# Substitutions in a minibinder against a bacterial NadR/Ttd14 AAA domain-containing protein

The target was a bacterial NadR/Ttd14 AAA domain-containing protein.

Target sequence: MIARVALFGFESTGKTTLASALAAHFNAPWSAEYVRGFFAARDGHVTAADLPMIARGQIANEEAAAARATDLVFCDTDLLTHRLWVDLLFPGRCPPWVRSMAPRRATRFALYLYCDIDMPWVDDGQRTFARPSERARLAERWQAALAALPVPSITLRGDFETRFARAVTAVEALRRGDLRF

Starting binder sequence: SEDEKLTVLDLLFYEVIEPGDIDKISEEDKKEIDRLFEKAYEGDPEAFEELKELLRRIYRSFKASQ

This is the structural model for those sequences.
Amino acid sequence: MIARVALFGFESTGKTTLASALAAHFNAPWSAEYVRGFFAARDGHVTAADLPMIARGQIANEEAAAARATDLVFCDTDLLTHRLWVDLLFPGRCPPWVRSMAPRRATRFALYLYCDIDMPWVDDGQRTFARPSERARLAERWQAALAALPVPSITLRGDFETRFARAVTAVEALRRGDLRF
Amino acid sequence: SEDEKLTVLDLLFYEVIEPGDIDKISEEDKKEIDRLFEKAYEGDPEAFEELKELLRRIYRSFKASQ
């Protein structure tokens, strides 16, 4: 059985860097967030008509990484993250199947690693949605969505080394069967 | 199993359609991909086979244009 671990959190919280670092540490595959490639290919232009295909791409990335896994896979975000962004960027436009599928797919994960906004915002060359003053308020949507899931989660705070060490400990506990839900 | 069949479709999508290829797909085909995925996820075996063939046709179309 493949244990899936999701990197989850608001923008510019180091999810991608952490996902790749954890994958390297555990010698496991990881999946990149699909919209990053889509966004780059479209010079930042996304419309409501794109939302179903982006969701399909996200699911496909997750499954492709899982297919390469022996026992562990890290996913840079998930379908629930897509739904959260759709609700912010395209209010009222989330495809009904995406809305209903997102929590169902979330239950495929054994663990959510929540990357908190307590880190200073860092420009990583990507467009950002939120002004710095809005980050805490908007991140509450991620926290609420995560709290509603029946999947264990661990909050990661502090600098990268602190977050990485905490994440490694949590994943090791998962592999031993020591995490409780 | 049903989940294993759906995984085949997800993997085929992954292999055929990179993010940069989305604009090369007609709007009609994009709508058909979405419709067939939804029906296959509901367990429709005809939709499963139709979607596989559609994705393979799109793949061949991309290779022929190179």

All complexes described here were modeled, and the binding outcomes are predictions rather than measurements.

## Helices 1 and 3 and the target surface around Arg56

Step 1 introduced T7R and D10Y into binder helix 1. Thr7 grazed target Glu63, while Asp10 packed against target Ile59 and Glu63, close to the latter's like charge. The pair was strongly disfavored by the calculation, and the starting design remained the incumbent. No reliable binding mode emerged, so neither substitution could be singled out.

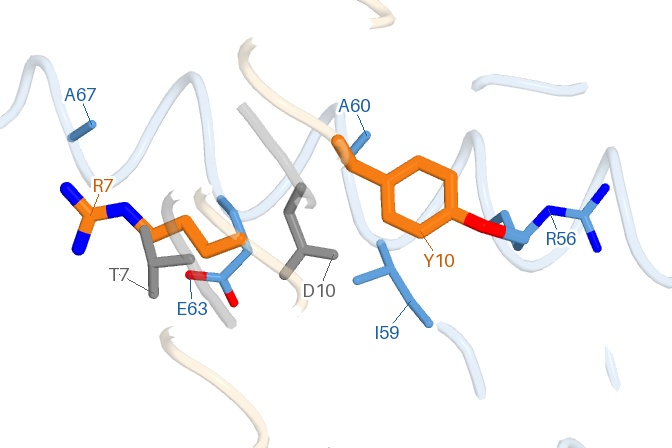
T7R and D10Y near target Ile59 and Glu63, with old side chains in gray, new ones in orange and target residues in blue. Here and below, any dashes link polar atoms that lie close in one sampled model; the text counts only contacts that most of the models share.

Step 2 combined D10Y with Y14H and A40V. Tyr14 lay against target Ala60, Asn61 and Ala64, and Ala40 in helix 3 had no stable contact. Predicted binding was greatly improved, and this variant became the incumbent. Tyr10 hydrogen-bonded to target Arg56 and packed against Arg56, Ile59, Ala60 and Glu63. His14 kept its predecessor's partners, Val40 stayed off the interface, and binder Asp34 lost a hydrogen bond to target Trp97. Replacing a repelled carboxylate with an aromatic ring plausibly helped, although the three contributions were not separated.

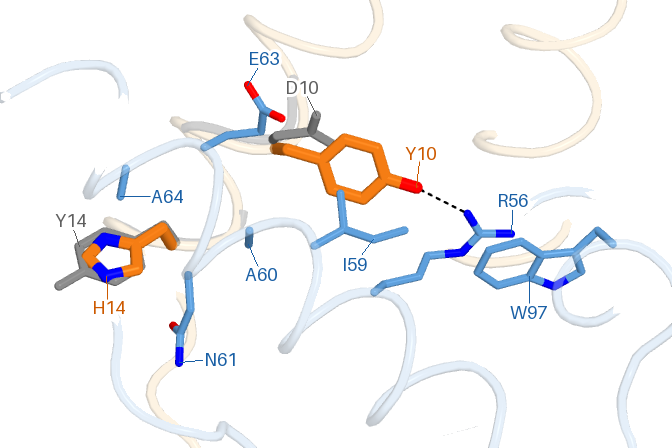
D10Y and Y14H with target Arg56, Ile59, Ala60, Asn61, Glu63 and Ala64.

Step 3 made Y41E in helix 3 and E53R in helix 4. Tyr41 had packed on target Met101 and hydrogen-bonded to Arg104, whereas Glu53 had no lasting contact. The predicted effect was positive, and both were carried forward. Glu41 still met Met101 and formed a salt bridge with target Arg56, and binder Asp34 regained its bond to Trp97. Because binder Arg53 made no stable contact, the new charge pair is the likelier, though unproven, cause.

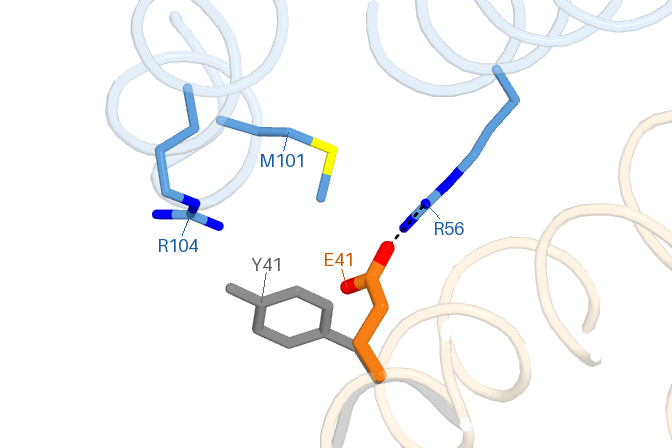
Y41E with target Arg56, Met101 and Arg104.

Step 4 tested D23G in helix 2, I25F in the following loop, and E41Q. Asp23 and Glu41 formed salt bridges with target Arg42 and Arg56, respectively, and Ile25 brushed target Met53. Predicted binding was sharply reduced, and the incumbent stood. The variant could not be placed with confidence. Removing both carboxylates may have been responsible, but the bulkier phenylalanine could also have contributed.

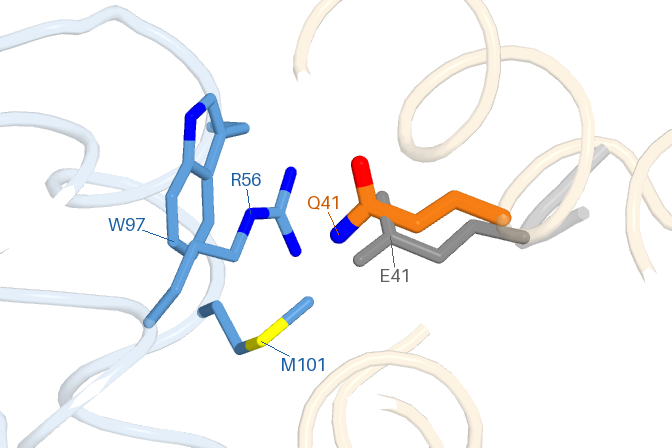
E41Q, overlaid on the incumbent's pose, with target Arg56, Trp97 and Met101.

Step 5 applied T7R alone, at the threonine that grazed target Glu63. Predicted binding was essentially unchanged, and the substitution was not kept. Arg7 also made only a glancing contact, with no salt bridge despite the opposite charges. Since this variant carried both Arg7 and Tyr10, their poor result in step 1 apparently depended on the rest of the sequence.

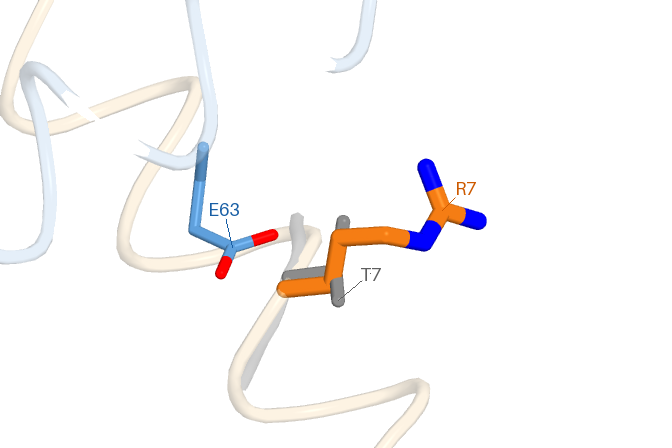
T7R beside target Glu63.

Step 6 brought together E18Q, F37M and E41W. Glu18, in the loop after helix 1, lightly touched target Tyr34, while Phe37 packed on target Arg56 and Glu41 paired with its charge. The predicted effect was strongly negative, and the set was discarded. No dependable pose was found. An aromatic ring and a carboxylate both suit an arginine, so losing them together was a plausible cause.

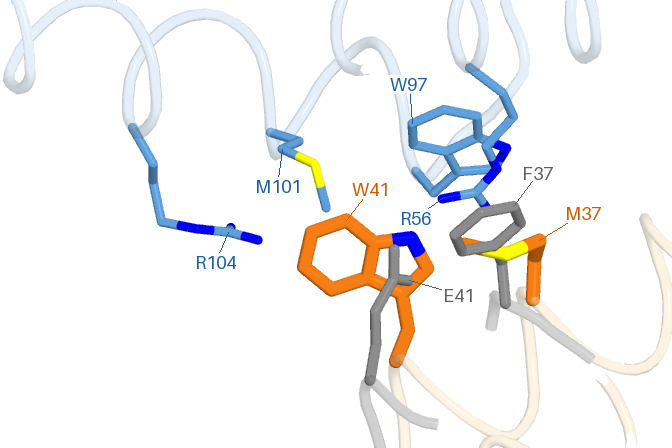
F37M and E41W, overlaid on the incumbent's pose, with target Arg56, Trp97, Met101 and Arg104.

## Helix 1, the adjoining loop and the target surface from Tyr34 to Ala60

Step 7 made the single substitution I17L, at a loop residue in slight contact with target Tyr34 and Met53. The calculation strongly disfavored it, leaving the incumbent in place. Leu17 packed on Tyr34, but binder Phe13 lost contact with target Gly57 and Ala60. Isoleucine's branching near the backbone may help shape this loop, though that remains an inference.

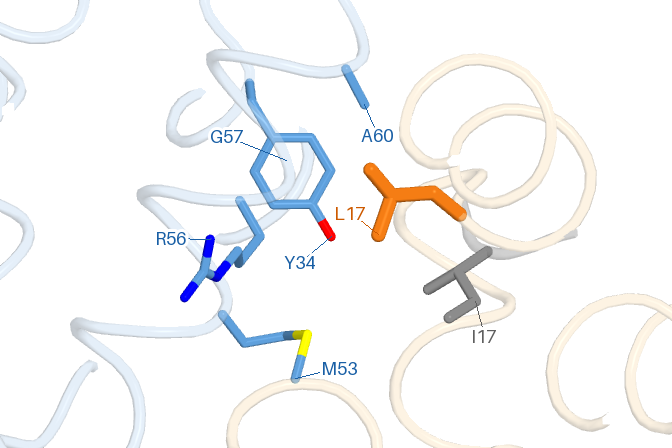
I17L with target Tyr34, Met53, Gly57 and Ala60.

Step 8, Y10F, removed the hydroxyl from the tyrosine that hydrogen-bonded to target Arg56. Predicted binding fell steeply, and Tyr10 was retained. Phe10 still packed against target Ile59, Ala60 and Glu63 but no longer engaged Arg56. A new salt bridge between binder Asp3 and target Arg108 did not compensate. This isolated change suggested that the ring alone was insufficient and that the hydroxyl's bond mattered.

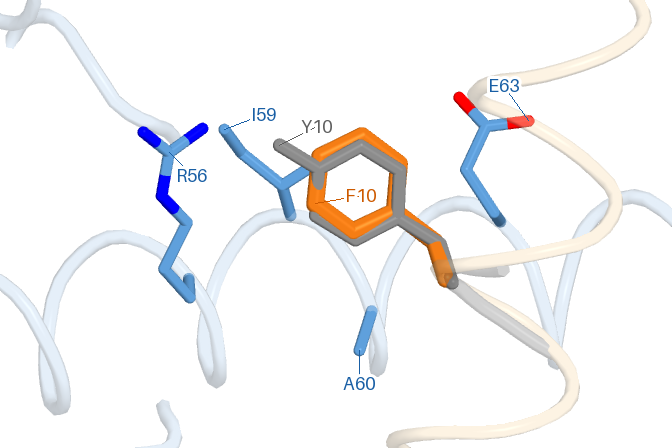
Y10F with target Arg56, Ile59, Ala60 and Glu63.

Step 9 comprised F13N, I33V and F37D. Phe13 covered target Met53, Arg56, Gly57 and Ala60, while in helix 3 Ile33 rested on Met53 and Phe37 on Arg56. The predicted effect was large and negative, and none was adopted. The binding mode became uncertain. All three side chains shrank and two turned polar, which probably stripped away nonpolar packing, even though Asp37 offered a charge complementary to Arg56.

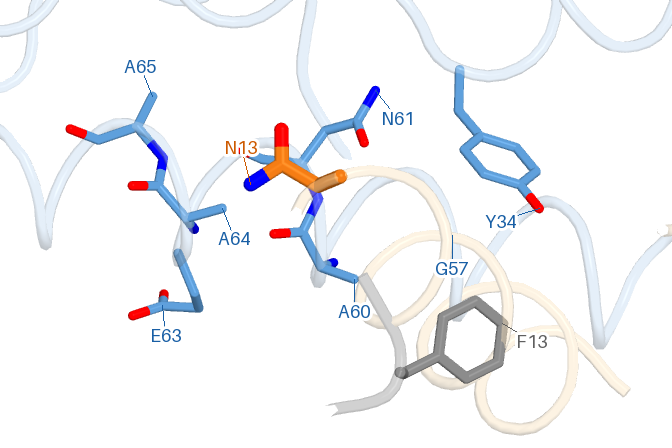
F13N, overlaid on the incumbent's pose, with target Tyr34, Gly57, Ala60 and Asn61.

Step 10 paired L6V with I17L. Leu6 in helix 1 had no persistent target contact, and Ile17 skimmed target Tyr34 and Met53. Predicted binding was again greatly reduced, so the incumbent stayed. The model gave no trustworthy placement. I17L had been costly by itself and could account for this, leaving the effect of Val6 unknown.

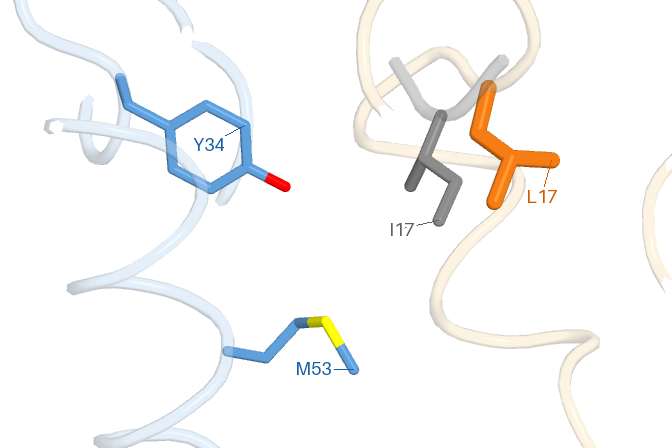
I17L with target Tyr34 and Met53.

## Helix 2, its neighbors and the target surface from Tyr34 to Ala64

Step 11 tested K24G at a helix 2 position with no stable target contact. It was heavily disfavored by the calculation and was dropped. The complex had no well-defined pose, which direct contacts did not explain. Glycine tends to destabilize helices and may have loosened the segment that presents binder Ile22 and Asp23.

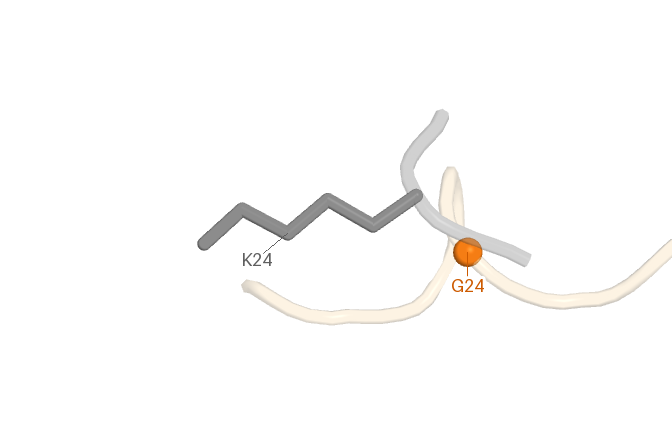
K24G, with no target residue close enough to be drawn.

Step 12 introduced T7H, D23N and F37N. Thr7 lay at the edge of target Glu63, Asp23 paired with target Arg42, and Phe37 rested on target Arg56. The predicted effect was strongly negative, and the incumbent was kept. No reliable complex was obtained. Position 7 had tolerated arginine in step 5, making the lost charge at 23 or the lost ring at 37 more likely explanations.

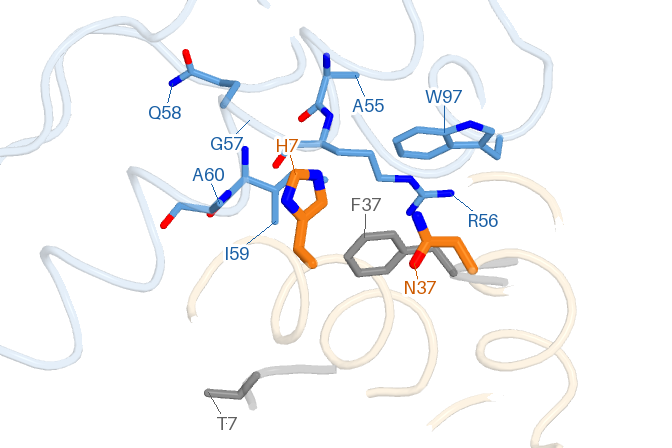
T7H and F37N, overlaid on the incumbent's pose, with target Arg56, Ile59, Ala60 and Trp97.

Step 13 combined E18D, K30H and E41M. Glu18 brushed target Tyr34, Lys30 in helix 3 packed on target Met53 near the like-charged Arg42, and Glu41 paired with target Arg56. Predicted binding was far weaker, and the variant was set aside. Its position on the target was unresolved. Methionine cannot form the Arg56 salt bridge, a possible cause shared with steps 4 and 6, though never tested alone.

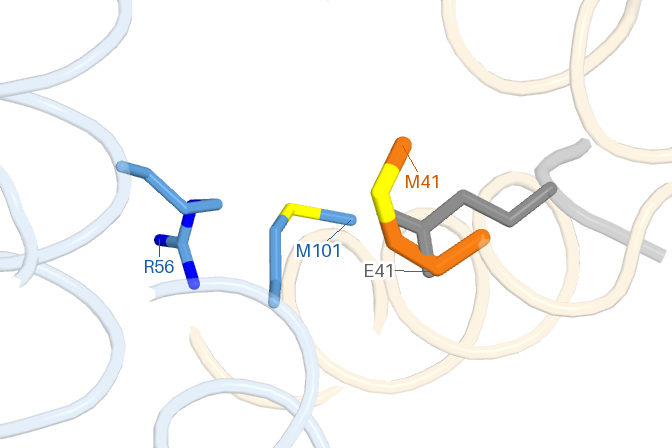
E41M with target Arg56 and Met101.

Step 14 made P19A at the start of helix 2, where the proline packed on target Tyr34, Gly37 and Phe38. The predicted effect was about neutral, and Pro19 stayed. Ala19 had no stable contact, and binder Phe13 lost its packing on target Met53, Gly57 and Ala60. Meanwhile, binder Ile17 settled on Tyr34 and binder Asp3 paired with target Arg108, perhaps offsetting the losses. The result also cast doubt on lost Phe13 contacts as a sufficient explanation for step 7.

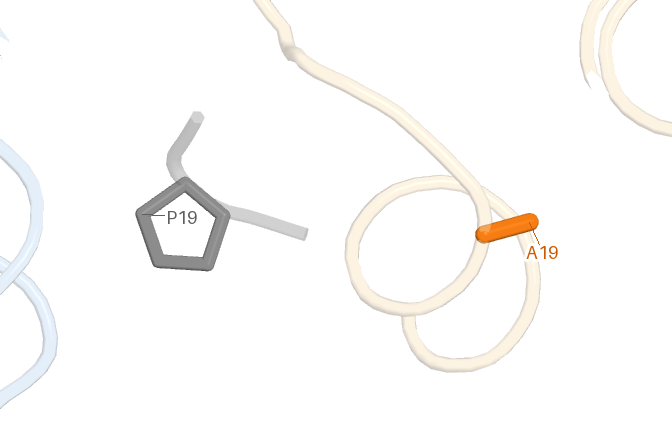
P19A, with the incumbent overlaid on the variant's pose and no target residue close enough to be drawn.

Step 15 tested H14L and F37Q. His14 lay against target Ala60, Asn61 and Ala64, and Phe37 against target Arg56. The calculation strongly disfavored the pair, and both original residues were kept. No convincing pose remained. Either lost ring could have mattered. Every variant lacking Phe37 had fared badly, but each also carried other substitutions.

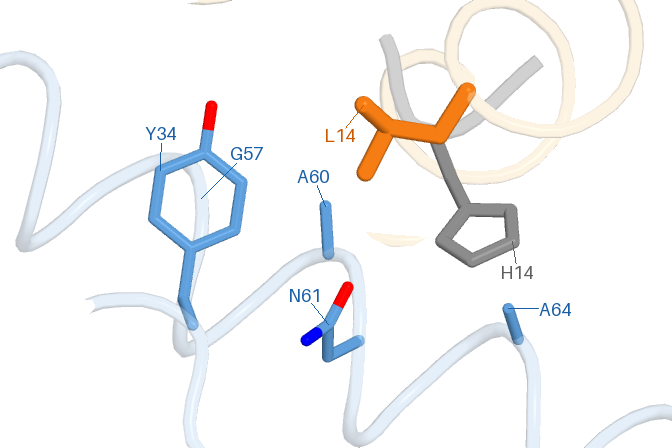
H14L, overlaid on the incumbent's pose, with target Ala60, Asn61 and Ala64.

Step 16 applied E18Q alone, neutralizing the loop glutamate that lightly touched target Tyr34. Predicted binding was improved, and the variant became the incumbent. Gln18 made the same marginal contact, so the contacts did not explain the gain. Removing a negative charge from an acidic stretch of the binder may have helped. The result also pointed to F37M or E41W as the source of the loss in step 6.

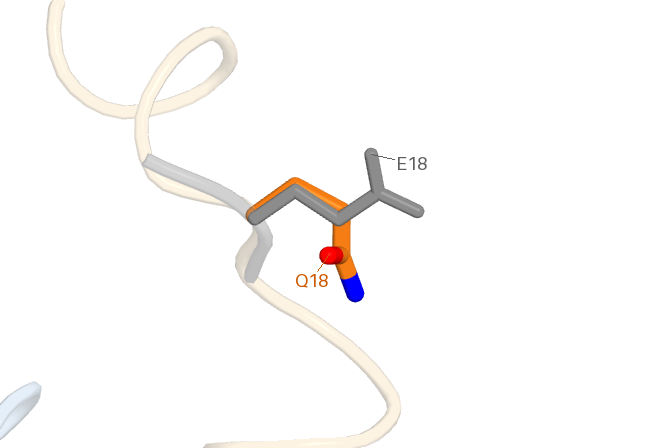
E18Q, with no target residue close enough to be drawn.

## The interface as a whole

The best design came from step 16 and carried D10Y, Y14H, E18Q, A40V, Y41E and E53R. Its predicted binding was greatly improved over the start, and its interface was modeled with confidence.

Final binder sequence: SEDEKLTVLYLLFHEVIQPGDIDKISEEDKKEIDRLFEKVEEGDPEAFEELKRLLRRIYRSFKASQ

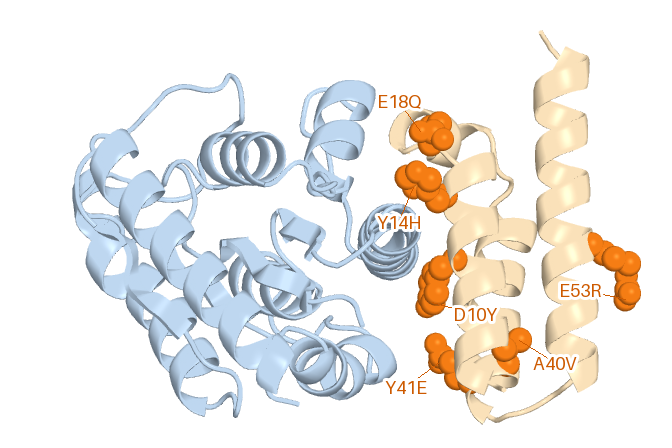
The final complex, with the target in pale blue, the binder in pale orange and the side chains that differ from the start as orange spheres.

The predictions favor a binder that surrounds target Arg56 with a hydrogen-bonding tyrosine at position 10, phenylalanines at 13 and 37, and carboxylates at 34 and 41, with Asp34 also bonding to target Trp97. Of these, only the Tyr10 hydroxyl was tested in isolation. In the favored model, binder Leu11 and His14 cover the target helix from Ala60 to Ala67, binder Ile22 and Ile33 supply nonpolar packing on target Met53, and binder Asp23 provides an acidic partner for target Arg42. In the loop, the calculations prefer isoleucine at 17 and glutamine at 18, while positions 7 and 19 tolerated arginine and alanine, respectively.

The predictions argue against phenylalanine at 10, leucine at 17 and glycine at 24, each costly alone. On the weaker evidence of combined substitutions, they also disfavor removing the charges at 23 and 41 or the rings at 13, 14 and 37.